The target is a DUF4397 domain-containing protein from Chitinophagaceae, possibly a single domain of it. The site centres on one of its β-strands and takes in neighbouring strands, loops and a short helical stretch. The binder is a nanobody, numbered sequentially along its chain.

Target sequence: MRALVLGDDLTAPAAGKAHIRFLHLSPDAPNVDIELARTGASSINLTNIPYVGPTPAANLNVFTPVDAGDYTVNVRAAGTSPVVLTAPLTFTAGKIYTIYARGLLANGVGTADGLGASVILHN

Starting nanobody: EVQLVESGGGLVQPGGSLRLSCAASGFTVSDYLVAWFRQAPGKEREGVSGIFSGNRITYYADSVKGRFTISSDNAKNTVYLQMNSLRPEDTAVYYCARGPTTRPGNLDEEDMGYWGKGTLVTVSS

At the start, the nanobody's CDR2 and adjoining framework pair backbone to backbone with target Ser43, Asn45 and Thr47, while CDR3 lies near target Ser42 and Phe63 to Pro65. All structures and binding effects here come from prediction, not laboratory measurement.

## Thr58 to Val, Tyr59 to Phe

In CDR2, Thr58 pairs with the backbone of target Asn45, and Tyr59 rests against target Ile44. The edits are expected to weaken the complex greatly, and the mutant cannot be placed reliably. Each removes a hydroxyl, but their effects cannot be separated.

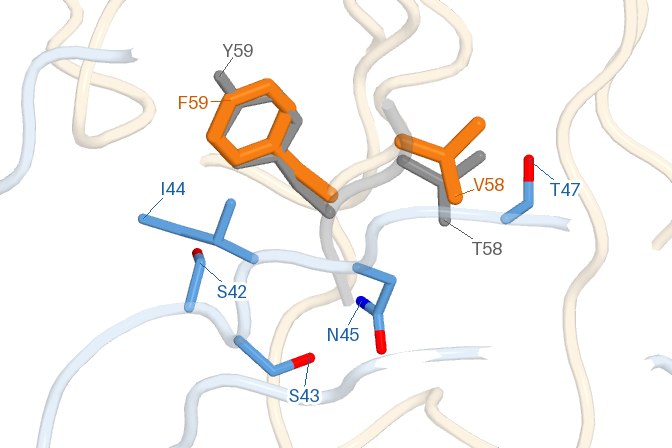
Thr58 to Val and Tyr59 to Phe near target Ile44 and Asn45, with old side chains gray, new ones orange and target residues blue. In every panel, a dashed line is a polar contact in that particular model; the discussion ignores those that don't recur across predictions.

## Asn106 to Leu

Asn106, in CDR3, hydrogen-bonds to the backbone of target Ser42. The Leu mutant is predicted to lose much affinity and has no dependable pose. A hydrophobic side chain may be ill suited to this polar spot.

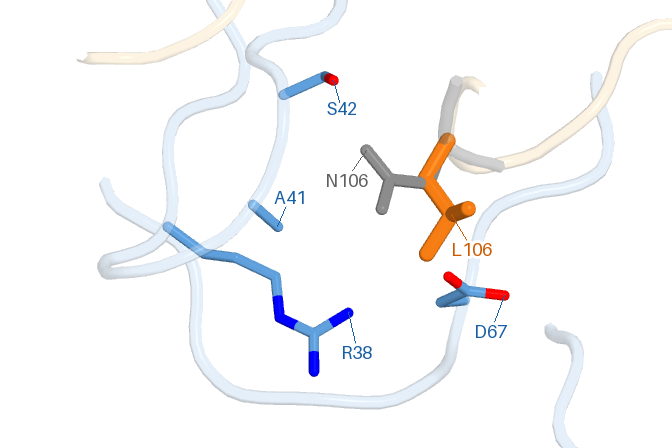
Asn106 to Leu near target Arg38, Ser42 and Asp67.

## Asn106 to Tyr

The same Asn, with its bond to target Ser42, now becomes Tyr. Predicted binding is far weaker than for the starting design, again with an uncertain pose. Tyr can hydrogen-bond, so its bulk may be the difficulty.

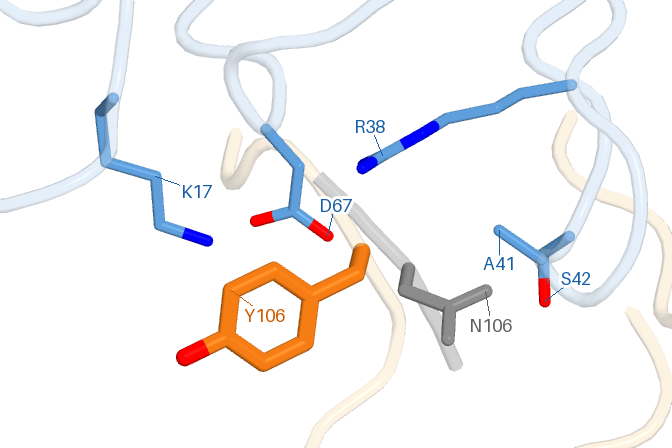
Asn106 to Tyr near target Lys17, Ser42 and Asp67.

## Arg56 to Ile, Pro104 to Gly

Arg56, in CDR2, pairs with target Thr47, bonds to the Asn48 backbone and leans on Ile49. Pro104, in CDR3, only grazes target Ile44 and Pro65. The complex is expected to be much weaker, and no convincing pose emerges. Losing Arg's reach or Pro's rigidity could each be responsible.

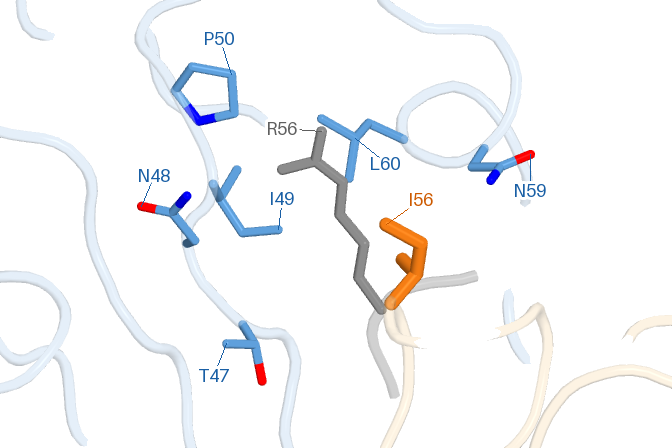
Arg56 to Ile near target Thr47, Asn48 and Ile49.

## Thr101 to Arg

Thr101, in CDR3, has no lasting contact with the target. The mutant is predicted to gain affinity and becomes the best design so far. Arg101 makes no lasting contact either, but in CDR2, Gly54 and Asn55 now hydrogen-bond to target Asn59, and Arg56 meets target Leu60. The effect looks indirect, perhaps through how the loops sit.

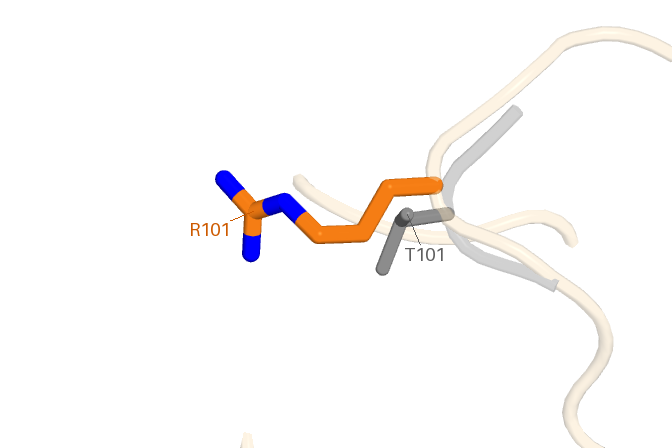
Thr101 to Arg, with no target residue close enough to draw.

## Asp108 to Glu

Asp108, also in CDR3, stays clear of the target. With Glu, predicted binding is weaker than for the best design so far. Glu108 stays clear too, and binder Arg103 gains contact with target Val62, so the contacts do not explain the loss.

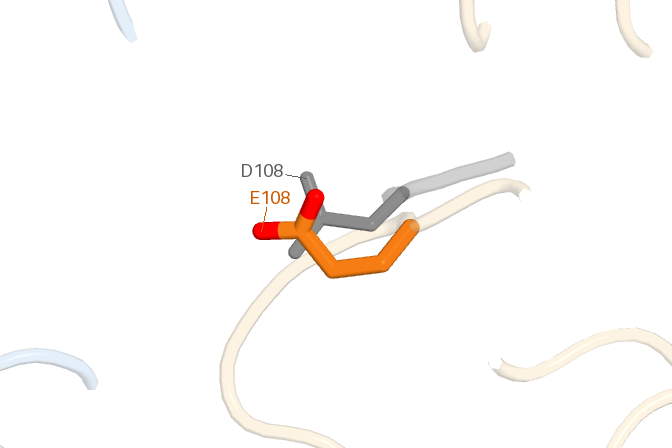
Asp108 to Glu, with no target residue near enough to show.

## Asn106 to Leu, with Arg101 present

Asn106 now hydrogen-bonds to both the backbone and side chain of target Ser42. Leu is again expected to weaken the complex severely, leaving no trustworthy pose. The repeat suggests that the difficulty lies in the position's own surroundings.

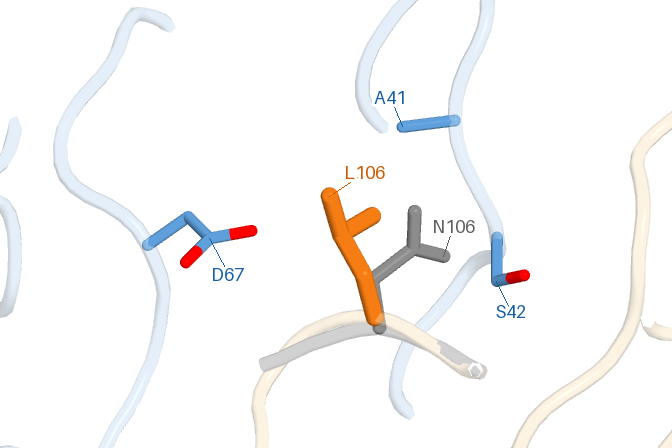
Asn106 to Leu near target Ala41, Ser42 and Asp67.

## Asn55 to Tyr

Asn55, in CDR2, hydrogen-bonds to the backbone of target Asn59. The Tyr mutant is predicted to have higher affinity and is carried forward. Its ring lies against target Asn59 and Val62, and covering that surface probably outweighs the lost bond.

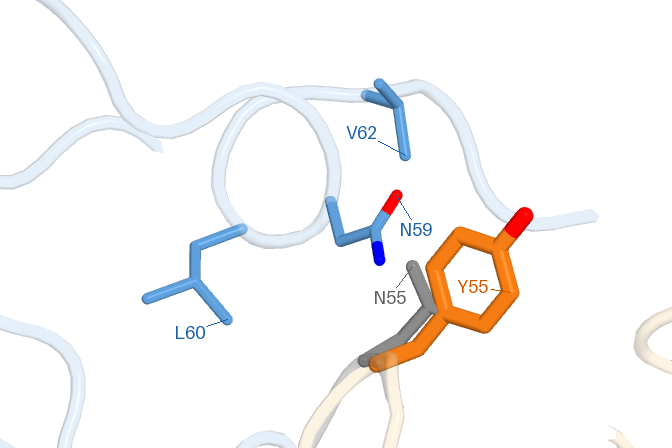
Asn55 to Tyr near target Asn59, Leu60 and Val62.

## Ile57 to Ser

Ile57, in CDR2, sits against target Leu46. With Ser, predicted binding falls far below the best design so far. Ser only brushes target Asn45 and Leu46, and binder Arg103 loses its bond to target Phe63. Binder Arg56 and Gly105 gain contacts, but these apparently cannot replace the hydrophobic packing.

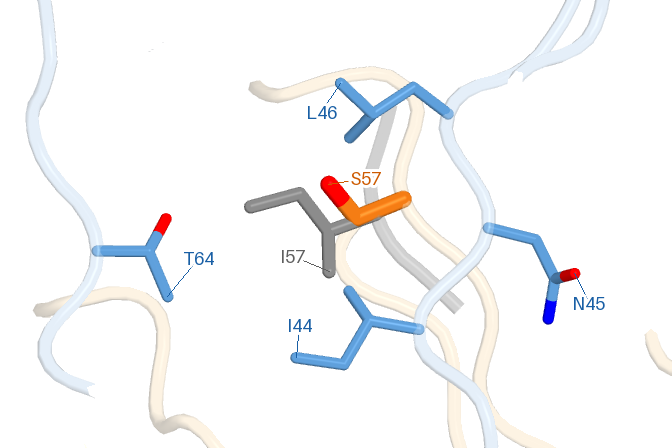
Ile57 to Ser near target Ile44, Asn45 and Leu46.

## Gly54 to Met, Gly105 to Ala

Gly54, in CDR2, bonds through its backbone to target Asn59. Gly105, in CDR3, lightly touches target Lys17, Ile44 and Pro65 to Asp67. The pair is expected to strengthen the complex, and both edits are kept.

Met54 just grazes target Asn59, while Ala105 settles against target Lys17 and Val66. Binder Asn106 trades its bond with the target Ser42 side chain for one with Asp67. The new methyl may fill a small gap, but neither edit is tested alone.

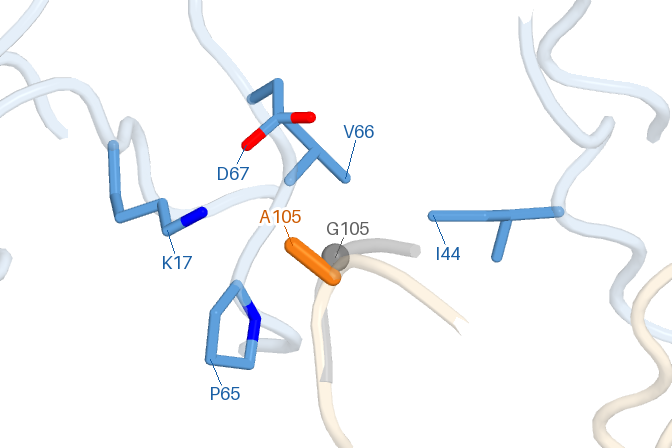
Gly105 to Ala near target Lys17, Val66 and Asp67.

## Tyr59 to Arg, Arg103 to Gly

Tyr59 covers target Ile44. Arg103, in CDR3, lies along target Val62 and Thr64, hydrogen-bonding to Thr64 and the Phe63 backbone. The mutant is predicted to lose much affinity and cannot be positioned with confidence. Putting charge beside Ile44 and stripping away Arg103's side chain are both plausible causes.

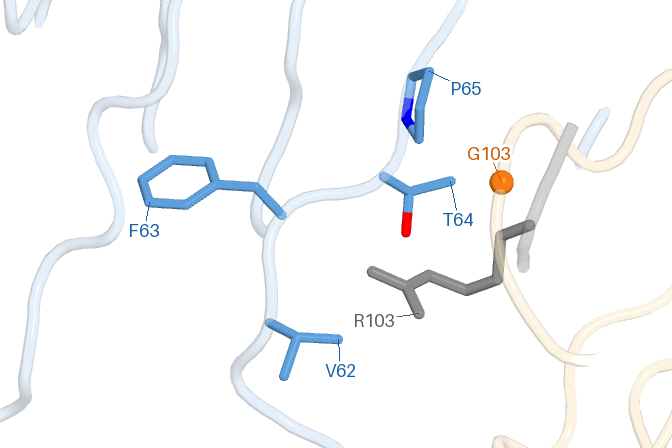
Arg103 to Gly, laid onto the earlier design's pose, near target Val62, Phe63 and Thr64.

## Asn106 to Ser

Asn106 at this stage hydrogen-bonds to target Asp67. With Ser, predicted binding is on par with the best design so far, which keeps its Asn. Ser makes no lasting contact, so that bond seems dispensable. The earlier Leu and Tyr results may therefore reflect bulk or hydrophobicity more than a missing bond.

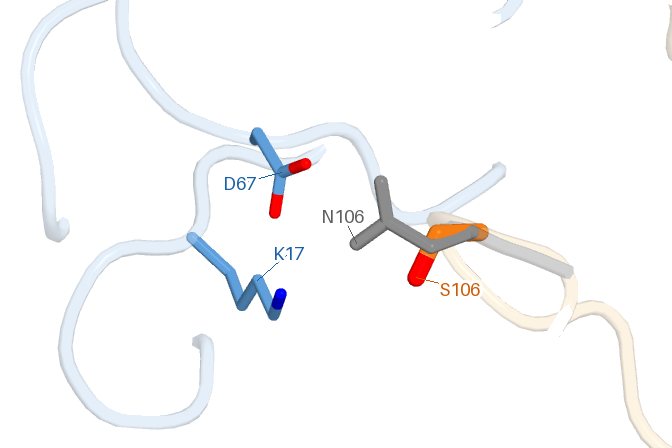
Asn106 to Ser near target Lys17 and Asp67.

## Met54 to Asn, Ala105 to Trp

Met54 skims target Asn59, and Ala105 nestles against target Lys17 and Val66. These edits are expected to weaken the complex greatly. Asn54 is as peripheral as Met, while Trp spreads onto target Pro65 and Asp67. Binder Arg103 and Asn106 lose their bonds to target Thr64 and Asp67, respectively. Crowding by Trp is plausible, though not isolated.

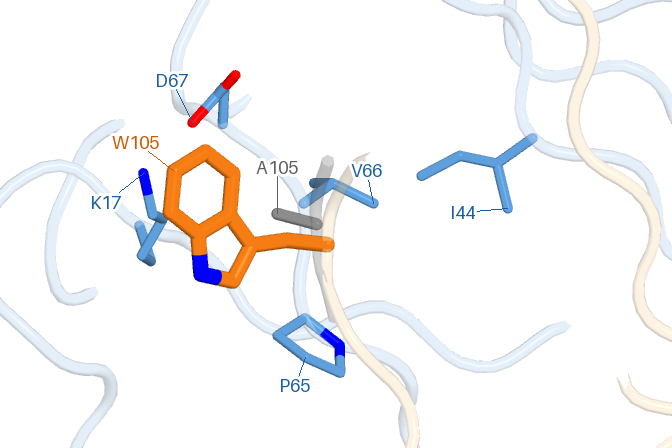
Ala105 to Trp near target Lys17, Pro65, Val66 and Asp67.

## Ala105 to Ile

Ala105, against target Lys17 and Val66, now changes alone. The mutant is predicted to have much lower affinity. Like Trp, Ile extends to target Pro65 and Asp67, and binder Arg103 loses its bond to target Thr64. A larger side chain here probably nudges CDR3 out of position, despite touching more of the target.

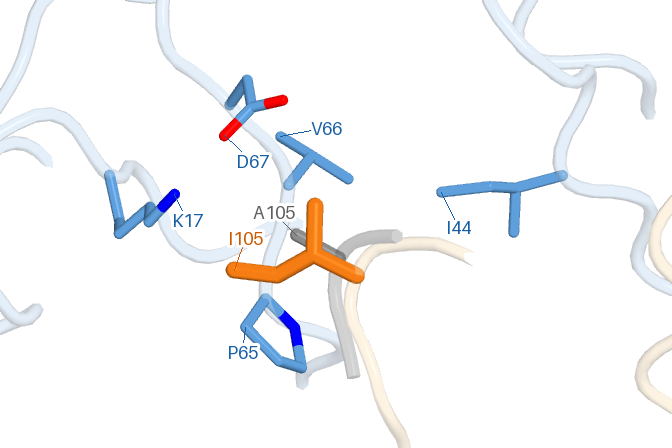
Ala105 to Ile near target Lys17, Pro65, Val66 and Asp67.

## Ile57 to Ala

Ile57 now contacts both Ile44 and Leu46 of the target. With Ala, predicted binding is weaker than for the best design so far. Ala scarcely reaches target Asn45 and Leu46, and binder Arg103 again loses its bond to target Thr64. As with Ser, a short side chain seems to leave this hydrophobic patch underfilled.

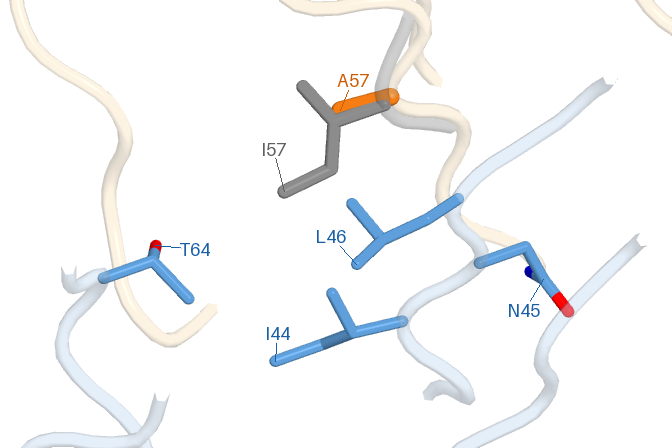
Ile57 to Ala near target Ile44, Leu46 and Thr64.

## Arg56 to Ser

Arg56 pairs with the target Thr47 backbone, lies against Thr47 and Leu60, and bonds to the Asn48 backbone. The edit is expected to weaken the complex. Ser keeps the backbone pairing but loses the rest, suggesting that Arg's long side chain contributes in its own right.

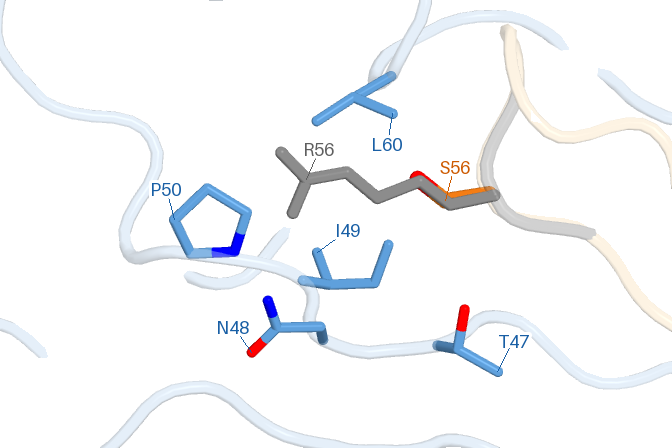
Arg56 to Ser near target Thr47, Asn48 and Leu60.

## Tyr55 to Ser, Thr58 to Leu

Tyr55 covers target Asn59 and Val62, and Thr58 pairs with target Asn45. The mutant is predicted to lose much affinity. Ser55 only skims target Asn59 and Leu60. Leu58 keeps the pairing and adds contact with target Thr47, while binder Ala105 gains target Pro65. Losing the ring is a likely cost, but Leu may share the blame.

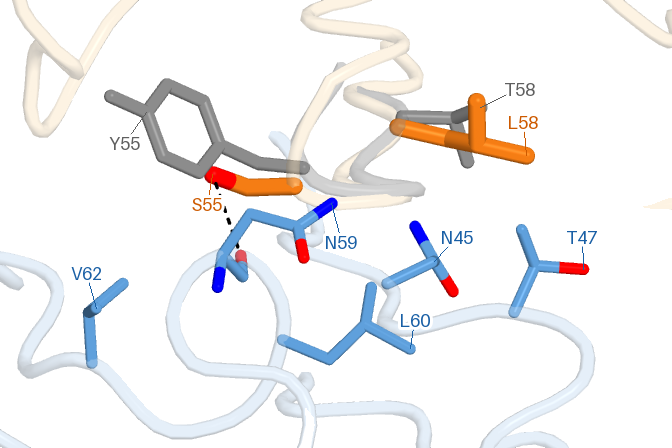
Tyr55 to Ser and Thr58 to Leu near target Asn45, Thr47, Asn59 and Val62.

## Ile57 to Val, Tyr59 to Leu

Ile57 rests on target Ile44 and Leu46, and Tyr59 on Ile44. Predicted binding is far weaker than for the best design so far. Leu59 still meets target Ile44, but Val57 makes only glancing contact with the strand. Binder Ala105 loses target Lys17, while binder Arg56 gains target Ile49. Thinner packing would fit the other results at position 57, although the two edits cannot be disentangled.

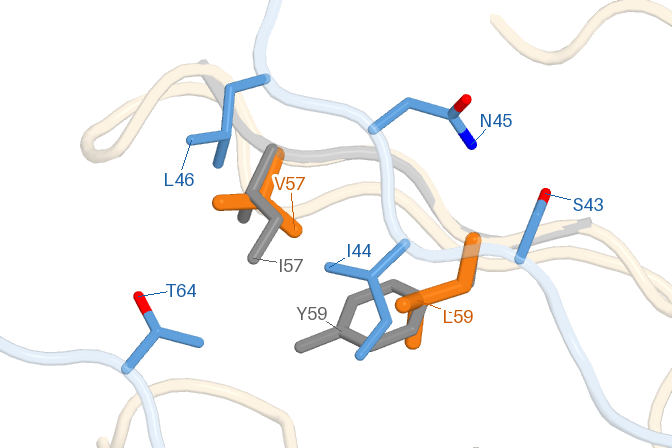
Ile57 to Val and Tyr59 to Leu near target Ile44 and Leu46.

## What the target wants

The best design overall carries Gly54 to Met, Asn55 to Tyr, Thr101 to Arg and Gly105 to Ala. It is predicted to bind far better than the start, with a confidently modelled interface.

Final nanobody: EVQLVESGGGLVQPGGSLRLSCAASGFTVSDYLVAWFRQAPGKEREGVSGIFSMYRITYYADSVKGRFTISSDNAKNTVYLQMNSLRPEDTAVYYCARGPRTRPANLDEEDMGYWGKGTLVTVSS

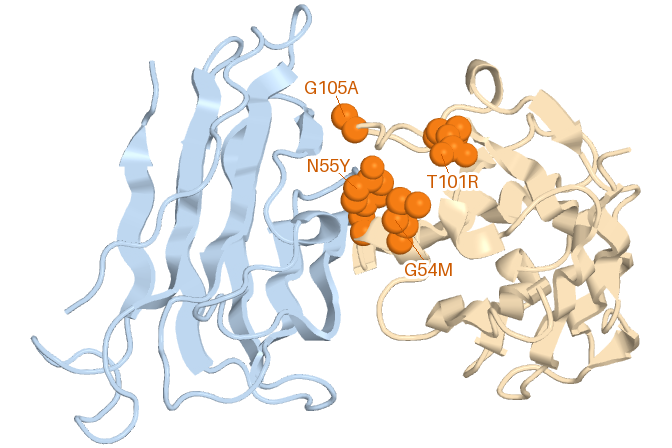
The final complex, with the target pale blue, the binder pale orange and side chains that differ from the start as orange spheres.

The predictions favor backbone pairing of binder Arg56, Thr58 and Tyr60 with target Thr47, Asn45 and Ser43. Around it they favor an aromatic ring at 55 over target Asn59 and Val62, a long Arg at 56, and a full-sized hydrophobic Ile at 57 against target Ile44 and Leu46. Thr58 and Tyr59 are safest kept, though they were only changed in pairs. In the framework, binder Lys65 forms a salt bridge with target Glu35 and binder Asp62 bonds to target Gly40, both untested.

In CDR3, the predictions favor Arg101, apparently acting indirectly, and Asp over Glu at 108. The best design keeps Arg103 along target Val62 to Thr64, with a small residue at 105 and a small polar one at 106. The changes to avoid are shortening the side chains at 56 or 57 and adding bulk at 105 or 106.